The binder covers a patch on a DUF6950 domain-containing protein from Enterobacterales, where helices and neighbouring loops present lysine and arginine side chains among smaller, uncharged ones.

Target sequence: MKNGFITEYLSTLAGKPLVYGENDCHVMVLTVIDMITGSDYRDEIYQKYNTPTAGRKYAKEHCSFPTLLGLCKEKGELVNEPLDGDIIIASGHSTVYWRGKVVVLSEDKTKYIVSYFNPDQKQKIYRFTGSNKQWLLQH

Starting minibinder, 83 residues: SYARELFASISEEQRDLFFFLYDYFVKGKADPDDDMFESDAREFLREIIAQMGGSAAARRLARLLEEGTVRDFLREVVEDLAQ

Computed backbone of the complex, before any changes:
Amino acid sequence: MKNGFITEYLSTLAGKPLVYGENDCHVMVLTVIDMITGSDYRDEIYQKYNTPTAGRKYAKEHCSFPTLLGLCKEKGELVNEPLDGDIIIASGHSTVYWRGKVVVLSEDKTKYIVSYFNPDQKQKIYRFTGSNKQWLLQH
Amino acid sequence: SYARELFASISEEQRDLFFFLYDYFVKGKADPDDDMFESDAREFLREIIAQMGGSAAARRLARLLEEGTVRDFLREVVEDLAQ
Repeated sequence: MKNGFITEYLSTLAGKPLVYGENDCHVMVLTVIDMITGSDYRDEIYQKYNTPTAGRKYAKEHCSFPTLLGLCKEKGELVNEPLDGDIIIASGHSTVYWRGKVVVLSEDKTKYIVSYFNPDQKQKIYRFTGSNKQWLLQH
Repeated sequence: SYARELFASISEEQRDLFFFLYDYFVKGKADPDDDMFESDAREFLREIIAQMGGSAAARRLARLLEEGTVRDFLREVVEDLAQ
């Protein structure tokens, strides 16, 4: 997964239902971080849980970083304006910025949609940098 | 006790998850960088209460959950279990 292209990965989510442990916002964001840095964070949590509460417990007990925000604070850089590949975090929701858009759940929460990024003072934006070969080729 | 009836009806994994929530919400062991939604915990608690069926204990627990916070629910259940 970490050797793929971010745009191709994000495109696969559009129109798909949320499945905890497979394509939820934590799996999505960790997949993108791995694609940038060459890390293996996604594999720590992929298919290890099927509810959000069980996932929180699993991450705290078994993962290198118990929370996504903790990972972002330690390994990422807080920035003021988003660029492609940046992680957007707001009140326990997370997504990826790509070309002015983000991947979010539809209003009825039945599927993922692509929506325009809207700035919000409560958002935190984290940028990862890395030398993963695929990231350097597509950046 | 209604707490003992709840714990008799759930799996070991569900019991472990219950006490993880107790540590998080009641014991204040939340990582300051951990953002756990109360609504997700409430949904889990509803699920395990539903596993009890329609018993008097299940109805009491459902009222306790819906009329209060997740924190108060967890605290009262553990206090009842300790009797």

The binder's second helix lies against target Thr53, Ala54, Arg56, Lys57 and Lys60. The following loop reaches target Thr67 and Lys73, and the third helix begins beside target Pro52, Arg56 and the loop around Gly92.

All structures and outcomes here are computed predictions, with none measured in a laboratory. Each mutant changes the binder and is compared with the template, the best design so far.

## Mutant 1

Q: Binder Leu17, in the second helix, rests against target Thr53, Ala54 and Lys57. If I drop Leu17→Asp from the panel, do I miss a better binder?

A: No, drop it; predicted binding declines. The mutant cannot be placed reliably on the target. A short, charged side chain is probably a poor substitute for leucine's nonpolar packing.

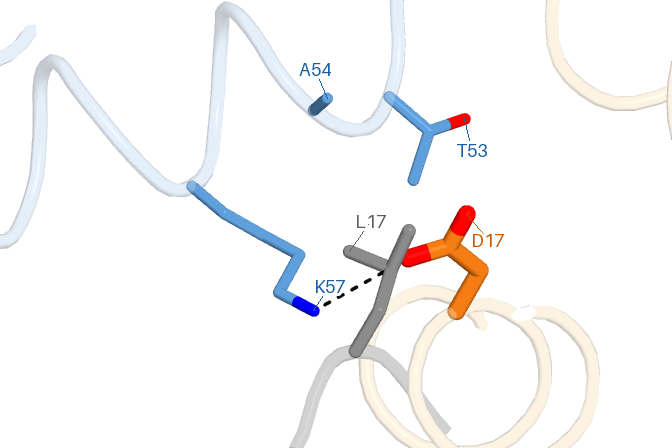
Leu17→Asp beside target Thr53, Ala54 and Lys57, with the old side chain gray, the new one orange and target residues blue. Dashes in these pictures mark polar contacts in a single prediction; some don't hold up in repeat predictions, and the text doesn't count them.

## Mutant 2

Q: Binder Phe37, early in the third helix, lies against target Ser91, Gly92 and His93. What's the verdict on Phe37→Leu?

A: Favourable: predicted binding improves, and this becomes the template. Leucine only grazes target Arg56 and His93, so contacts alone don't explain the gain. The smaller side chain may let the helix settle more comfortably.

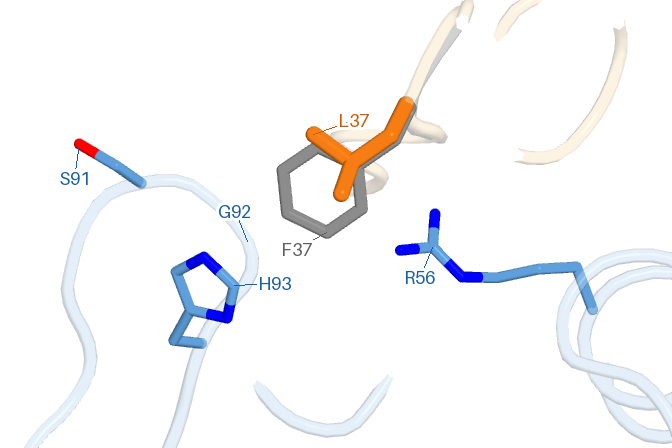
Phe37→Leu with target Arg56, Ser91, Gly92 and His93.

## Mutant 3

Q: Binder Leu17 meets target Thr53, Ala54 and Lys57, while Ile48 in the third helix has no consistent partner. Does Leu17→Asp with Ile48→Met favour or disfavour binding?

A: It strongly disfavours predicted binding. No dependable arrangement of the complex emerges. Aspartate is the likelier culprit given its earlier result, though methionine's effect is not isolated.

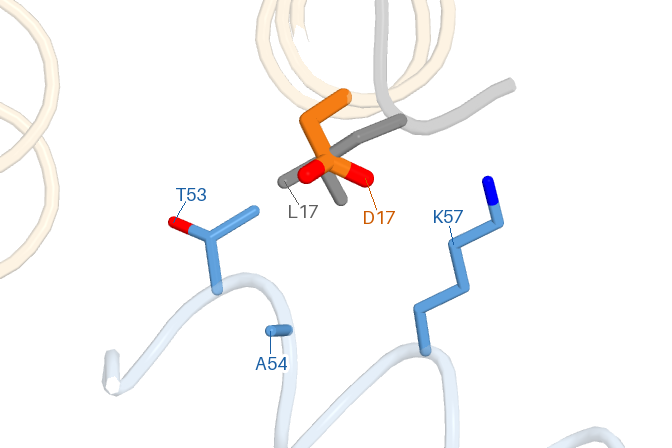
Leu17→Asp near target Thr53, Ala54 and Lys57.

## Mutant 4

Q: With Leu37 in the template, binder Leu17 still touches target Thr53, Ala54 and Lys57. Would skipping Leu17→Asp on its own mean missing a better binder?

A: No, skip it; computed binding falls sharply. The placement is again uncertain, and this time the aspartate is enough to do the damage without Ile48→Met.

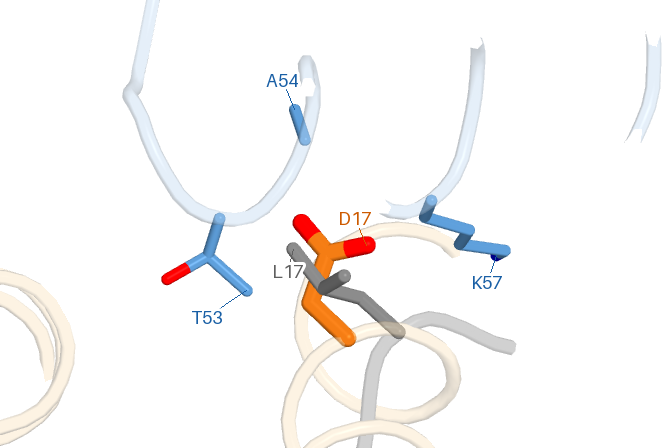
Leu17→Asp and target residues Thr53, Ala54 and Lys57.

## Mutant 5

Q: In the binder's loop, Asp35 hydrogen-bonds through its backbone to target Arg56, and also touches target Gly92 and bonds to its backbone. Binder Met36, starting the third helix, leans on target Arg56. What's the verdict on Asp35→Glu with Met36→Gly?

A: Favourable: modelled binding improves, and both changes enter the template. Glu35 keeps the Arg56 bond and trades Gly92 for the backbone of target Ser91, while Gly36 only brushes Arg56 and Gly92.

Target Arg56 also loses contact with binder Phe20 and now lies against binder Leu37 and Asp40, forming a salt bridge with the latter. Removing methionine may make room for that pairing of opposite charges, but neither change can be credited alone.

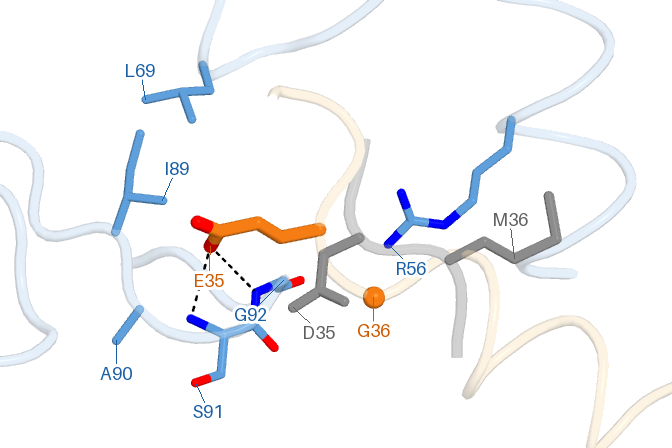
Asp35→Glu and Met36→Gly among target residues including Arg56, Ser91 and Gly92.

## Mutant 6

Q: Binder Asp16, in the second helix, grazes target Lys57. Loop residue Asp33 touches target Leu69 and forms a salt bridge with target Lys73. Does Asp16→Ser with Asp33→Glu favour or disfavour binding?

A: It does neither appreciably in the prediction, so the template stays. Ser16 still grazes Lys57. Glu33 keeps the salt bridge and the Leu69 contact, adding a hydrogen bond to target Thr67. Either acid seems able to serve at position 33.

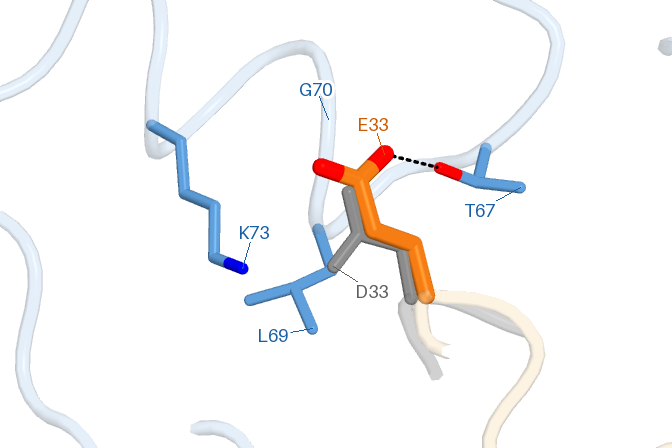
Asp33→Glu with target Thr67, Leu69, Gly70 and Lys73.

## Mutant 7

Q: Binder loop residue Asp34 pairs with target Lys60. Asp40, in the third helix, touches target Pro52, forms a salt bridge with Arg56 and bonds through its backbone to Thr53. Would dropping Asp34→Thr with Asp40→Glu cost me a better binder?

A: No, drop it; expected binding declines steeply. The complex has no trustworthy geometry. Threonine removes a charge and glutamate holds one farther out, so either could upset a salt bridge.

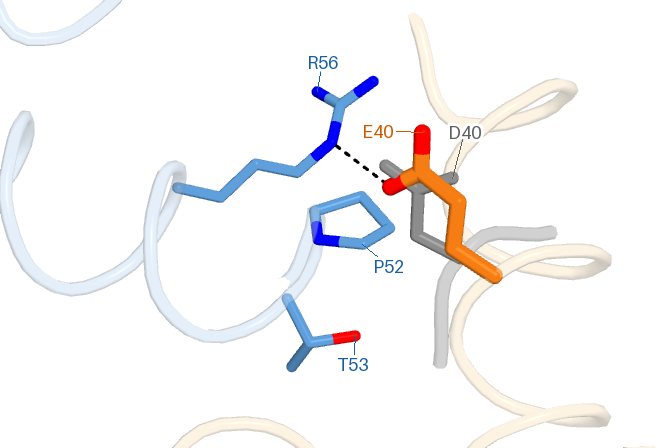
Asp40→Glu beside target Pro52, Thr53 and Arg56.

## Mutant 8

Q: In the template carrying Glu35 and Gly36, Leu17 sits against target Thr53, Ala54 and Lys57. What's the verdict on Leu17→Asp here?

A: Unfavourable, with far weaker predicted binding. Once more the binder finds no reliable position. Having target Lys57 nearby apparently does not compensate for putting an acid where leucine packs.

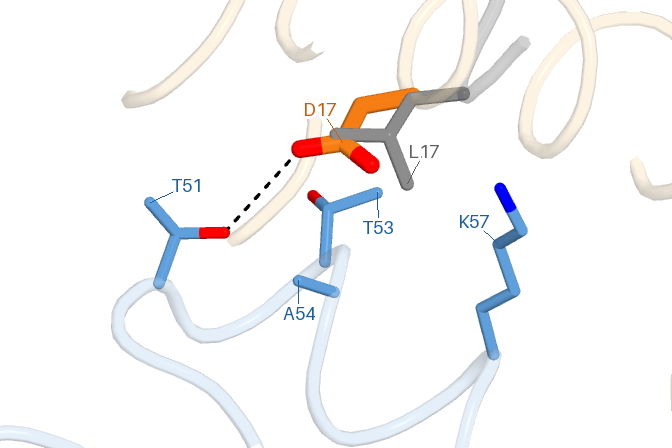
Leu17→Asp with target Thr51, Thr53, Ala54 and Lys57.

## Mutant 9

Q: Binder Asp33 contacts target Leu69 and pairs with the charge of target Lys73. Does Asp33→Gln favour or disfavour binding?

A: It disfavours modelled binding. Glutamine still touches Leu69 but loses Lys73. Since the similarly sized glutamate keeps that salt bridge in mutant 6, the missing charge is the likely cause.

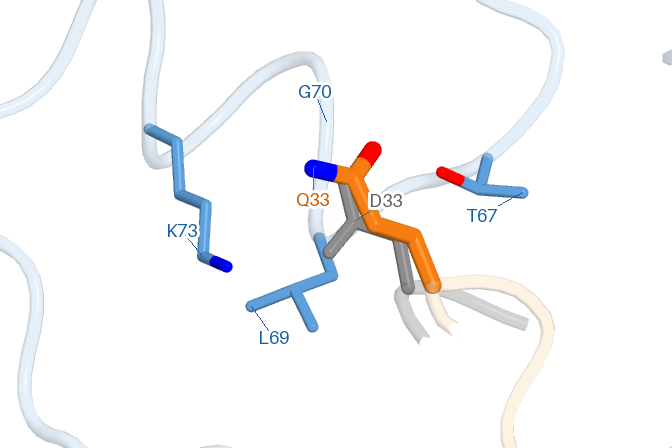
Asp33→Gln near target Thr67, Leu69, Gly70 and Lys73.

## Mutant 10

Q: Binder Asp34 forms a salt bridge with target Lys60, and Phe44 in the third helix just reaches target Thr53. I'm tempted to drop Asp34→Gln with Phe44→His. Would I miss a better binder?

A: No, drop it; predicted binding is much weaker. The placement is too uncertain to read contacts from. The lost charge may matter, or histidine may disturb the binder's own packing.

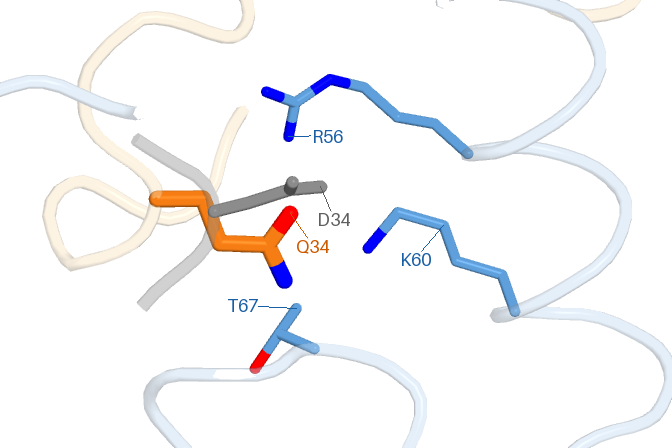
Asp34→Gln, laid onto the earlier design's pose, with target Arg56, Lys60 and Thr67.

## Mutant 11

Q: Binder Glu35 hydrogen-bonds to target Arg56 and the backbone of target Ser91. What's the verdict on Glu35→Tyr?

A: Unfavourable, with weaker computed binding. Tyrosine loses both bonds and only skims target Ser91 and Gly92. Its bulky ring probably cannot reproduce the acid's fit against that loop.

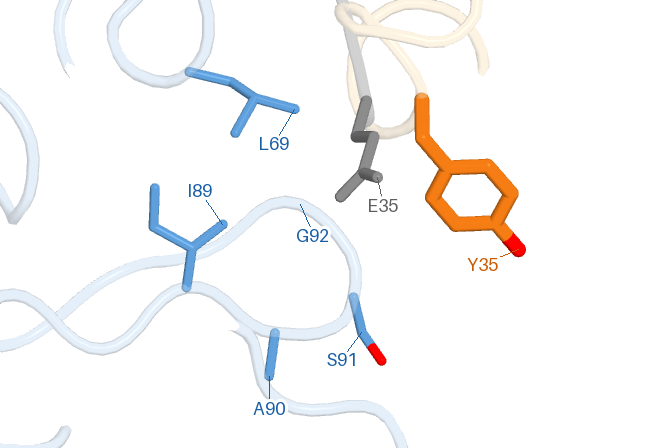
Glu35→Tyr beside target Leu69 and the stretch from Ile89 to Gly92.

## Mutant 12

Q: Binder Phe20, in the second helix, lies across target Lys57 and Lys60. Binder Asp40 engages target Pro52, Thr53 and Arg56. Does Phe20→Trp with Asp40→Met favour or disfavour binding?

A: It heavily disfavours predicted binding. Tryptophan touches both lysines, methionine preserves the packing and backbone bond, and binder Asp34 gains packing against Lys60. What disappears is the salt bridge from position 40 to Arg56, a plausible cause, although tryptophan's bulk could contribute.

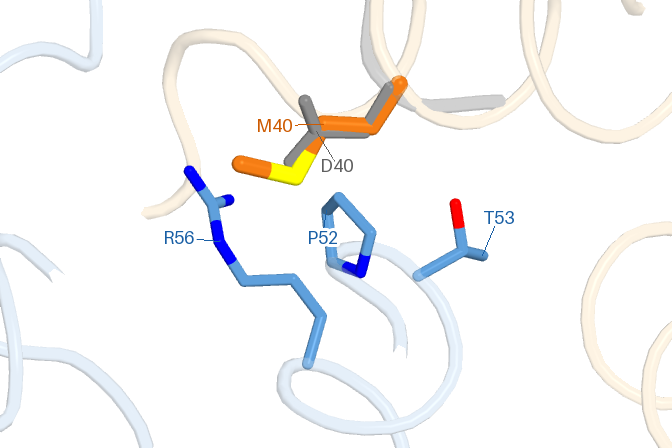
Asp40→Met with target Pro52, Thr53 and Arg56.

## Mutant 13

Q: The ring of binder Phe20 spans target Lys57 and Lys60. Would leaving out Phe20→Val mean overlooking a better binder?

A: No, leave it out; modelled binding drops sharply. Valine reaches only Lys57. Binder Asp31 gains contact with target Thr67, but Asp34 loses its bridge to target Lys60 and Asp40 its bond to target Thr53. A broad ring against the lysines' carbon chains probably steadies the wider interface.

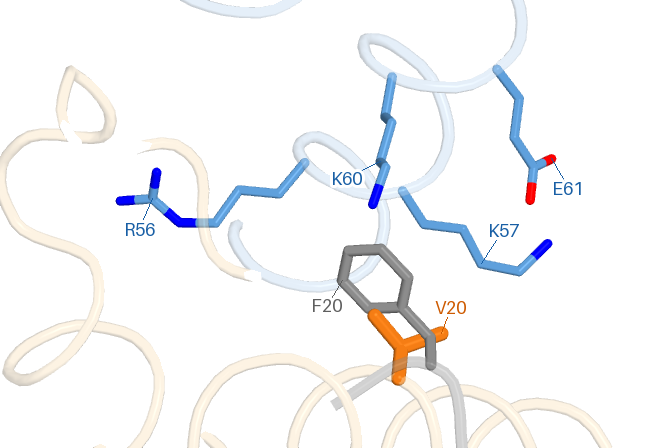
Phe20→Val near target Arg56, Lys57, Lys60 and Glu61.

## Mutant 14

Q: Binder Leu17 touches target Thr53, Ala54 and Lys57, while binder Glu35 bonds to target Arg56 and Ser91. What's the verdict on Leu17→Gln with Glu35→Leu?

A: Unfavourable, with much weaker expected binding. Gln17 keeps Thr53 and Ala54 but loses Lys57. Leu35 retains the backbone bond to Arg56 and meets target Leu69, but gives up Ser91. Both changes may mismatch their surroundings, one too polar and the other too greasy, and their effects cannot be separated.

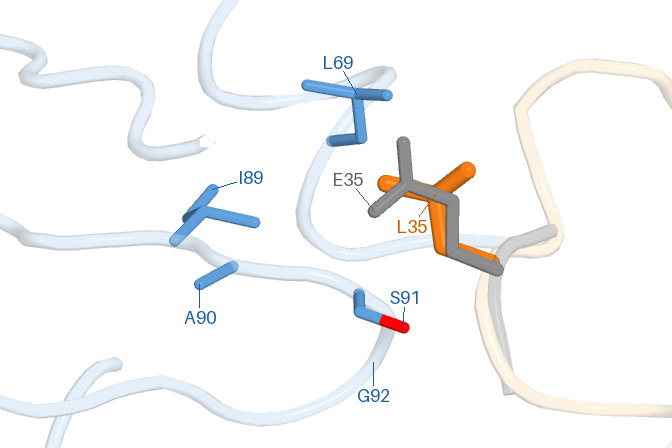
Glu35→Leu with target Leu69 and the stretch from Ile89 to Gly92.

## Mutant 15

Q: Binder Asp34 offers its negative charge to target Lys60. Does Asp34→Tyr favour or disfavour binding?

A: It strongly disfavours computed binding. Tyrosine rests against target Lys60 and Thr67 without a salt bridge. Together with the threonine and glutamine mutants, this suggests that position 34 needs an acid and that packing is no replacement.

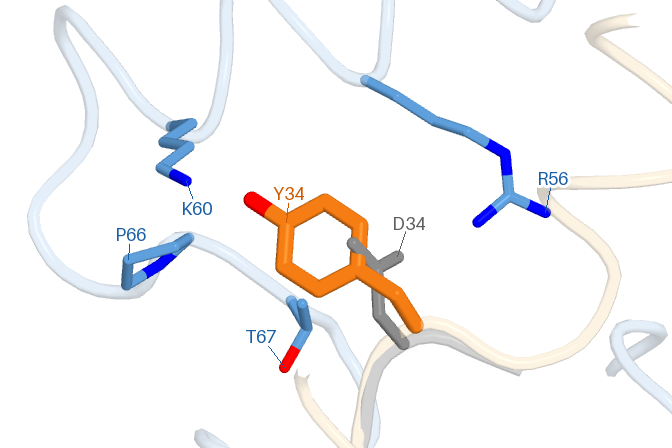
Asp34→Tyr beside target Arg56, Lys60, Pro66 and Thr67.

## Mutant 16

Q: Binder Glu13, in the second helix, makes no lasting contact with the target. If I drop Glu13→Arg, do I miss a better binder?

A: No, drop it; predicted binding declines. Arginine finds no steady partner either, so contacts don't explain the result. Longer-range repulsion from the positively charged patch is one possibility.

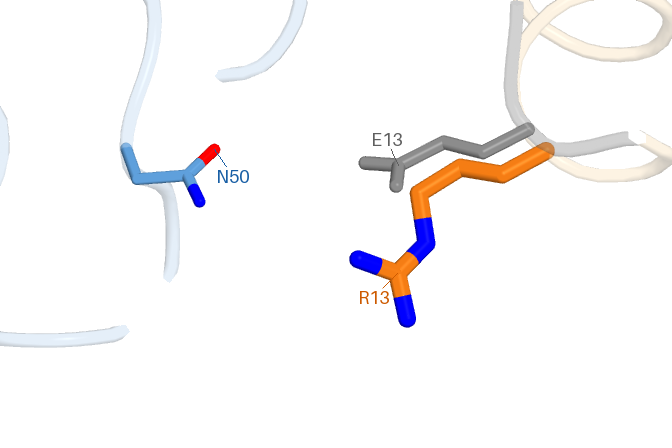
Glu13→Arg with target Asn50.

## Mutant 17

Q: Binder Tyr24, in the second helix, leans on target Lys60. What's the verdict on Tyr24→Glu?

A: Favourable: predicted binding improves greatly, and this becomes the template. Glu24 forms a salt bridge with Lys60. Binder Phe20 regains target Arg56, the backbone of binder Lys29 bonds to target Lys60, and binder Asp31 pairs with target Lys73.

In exchange, Asp33 leaves target Leu69, Asp34 gives up target Lys60, and Glu35 loses its backbone bond to target Arg56. Giving Lys60 a charged partner on the helix may free the loop to settle more favourably.

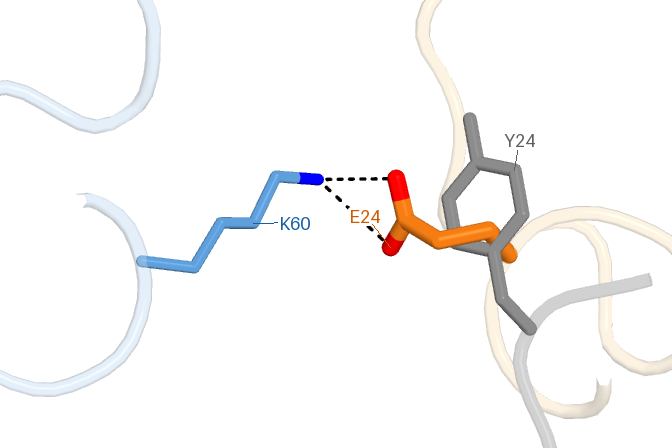
Tyr24→Glu beside target Lys60.

## Mutant 18

Q: Binder Asp33 pairs with target Lys73, and binder Leu37 rests on target Arg56. Does Asp33→Tyr with Leu37→Glu favour or disfavour binding?

A: It strongly disfavours modelled binding. Tyr33 touches target Leu69 instead, while Glu37 meets Arg56 without forming a salt bridge. Binder Glu24 gains packing on target Lys60, but Asp31 loses its bridge to Lys73 and Asp40 its packing on Arg56. Stripping Lys73 of its acidic partners may be costly, as may placing another acid near Asp40.

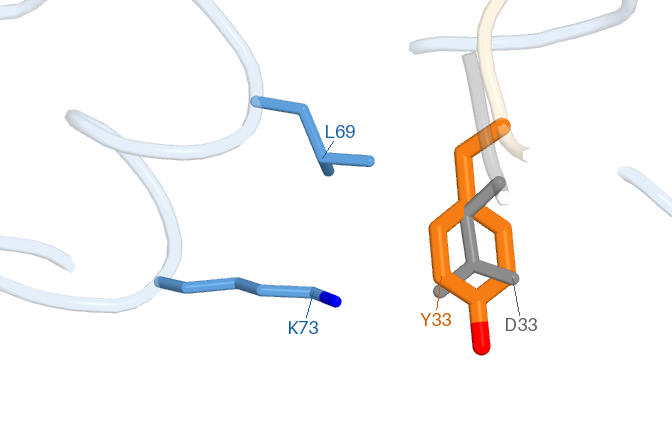
Asp33→Tyr with target Leu69 and Lys73.

## What the target wants

The best design overall is mutant 17, which carries Tyr24→Glu, Asp35→Glu, Met36→Gly and Phe37→Leu. It is predicted to bind far better than the start, and its interface is modelled with confidence.

Final sequence: SYARELFASISEEQRDLFFFLYDEFVKGKADPDDEGLESDAREFLREIIAQMGGSAAARRLARLLEEGTVRDFLREVVEDLAQ

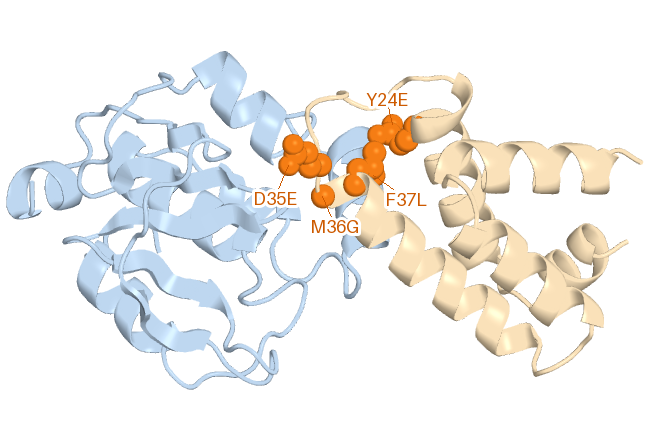
The whole final complex, with the target pale blue, the binder pale orange and side chains that differ from the start as orange spheres.

The predictions favour nonpolar packing along the binder's second helix. Leu17 covers target Thr53, Ala54 and Lys57, and the broad ring of Phe20 lies on target Arg56, Lys57 and Lys60. Binder Leu21 also touches target Thr53, though no mutant tests it.

Beside that strip, they favour acids placed to meet the target's positive charges: binder Glu24 for target Lys60, Asp31 and Asp33 for target Lys73, and Asp34 and Asp40 for target Arg56. Where the binder's loop joins its third helix, they prefer leucine to phenylalanine at 37, and favour Glu35 with Gly36 as a pair.

The predictions argue against aspartate at binder position 17, valine at 20, uncharged replacements at 33 or 34, tyrosine at 35 and arginine at 13. Replacing Asp40 also looks risky, although it is only changed alongside other residues. Negative charge appears to help where it can reach a lysine or arginine without displacing the packing of Leu17 and Phe20.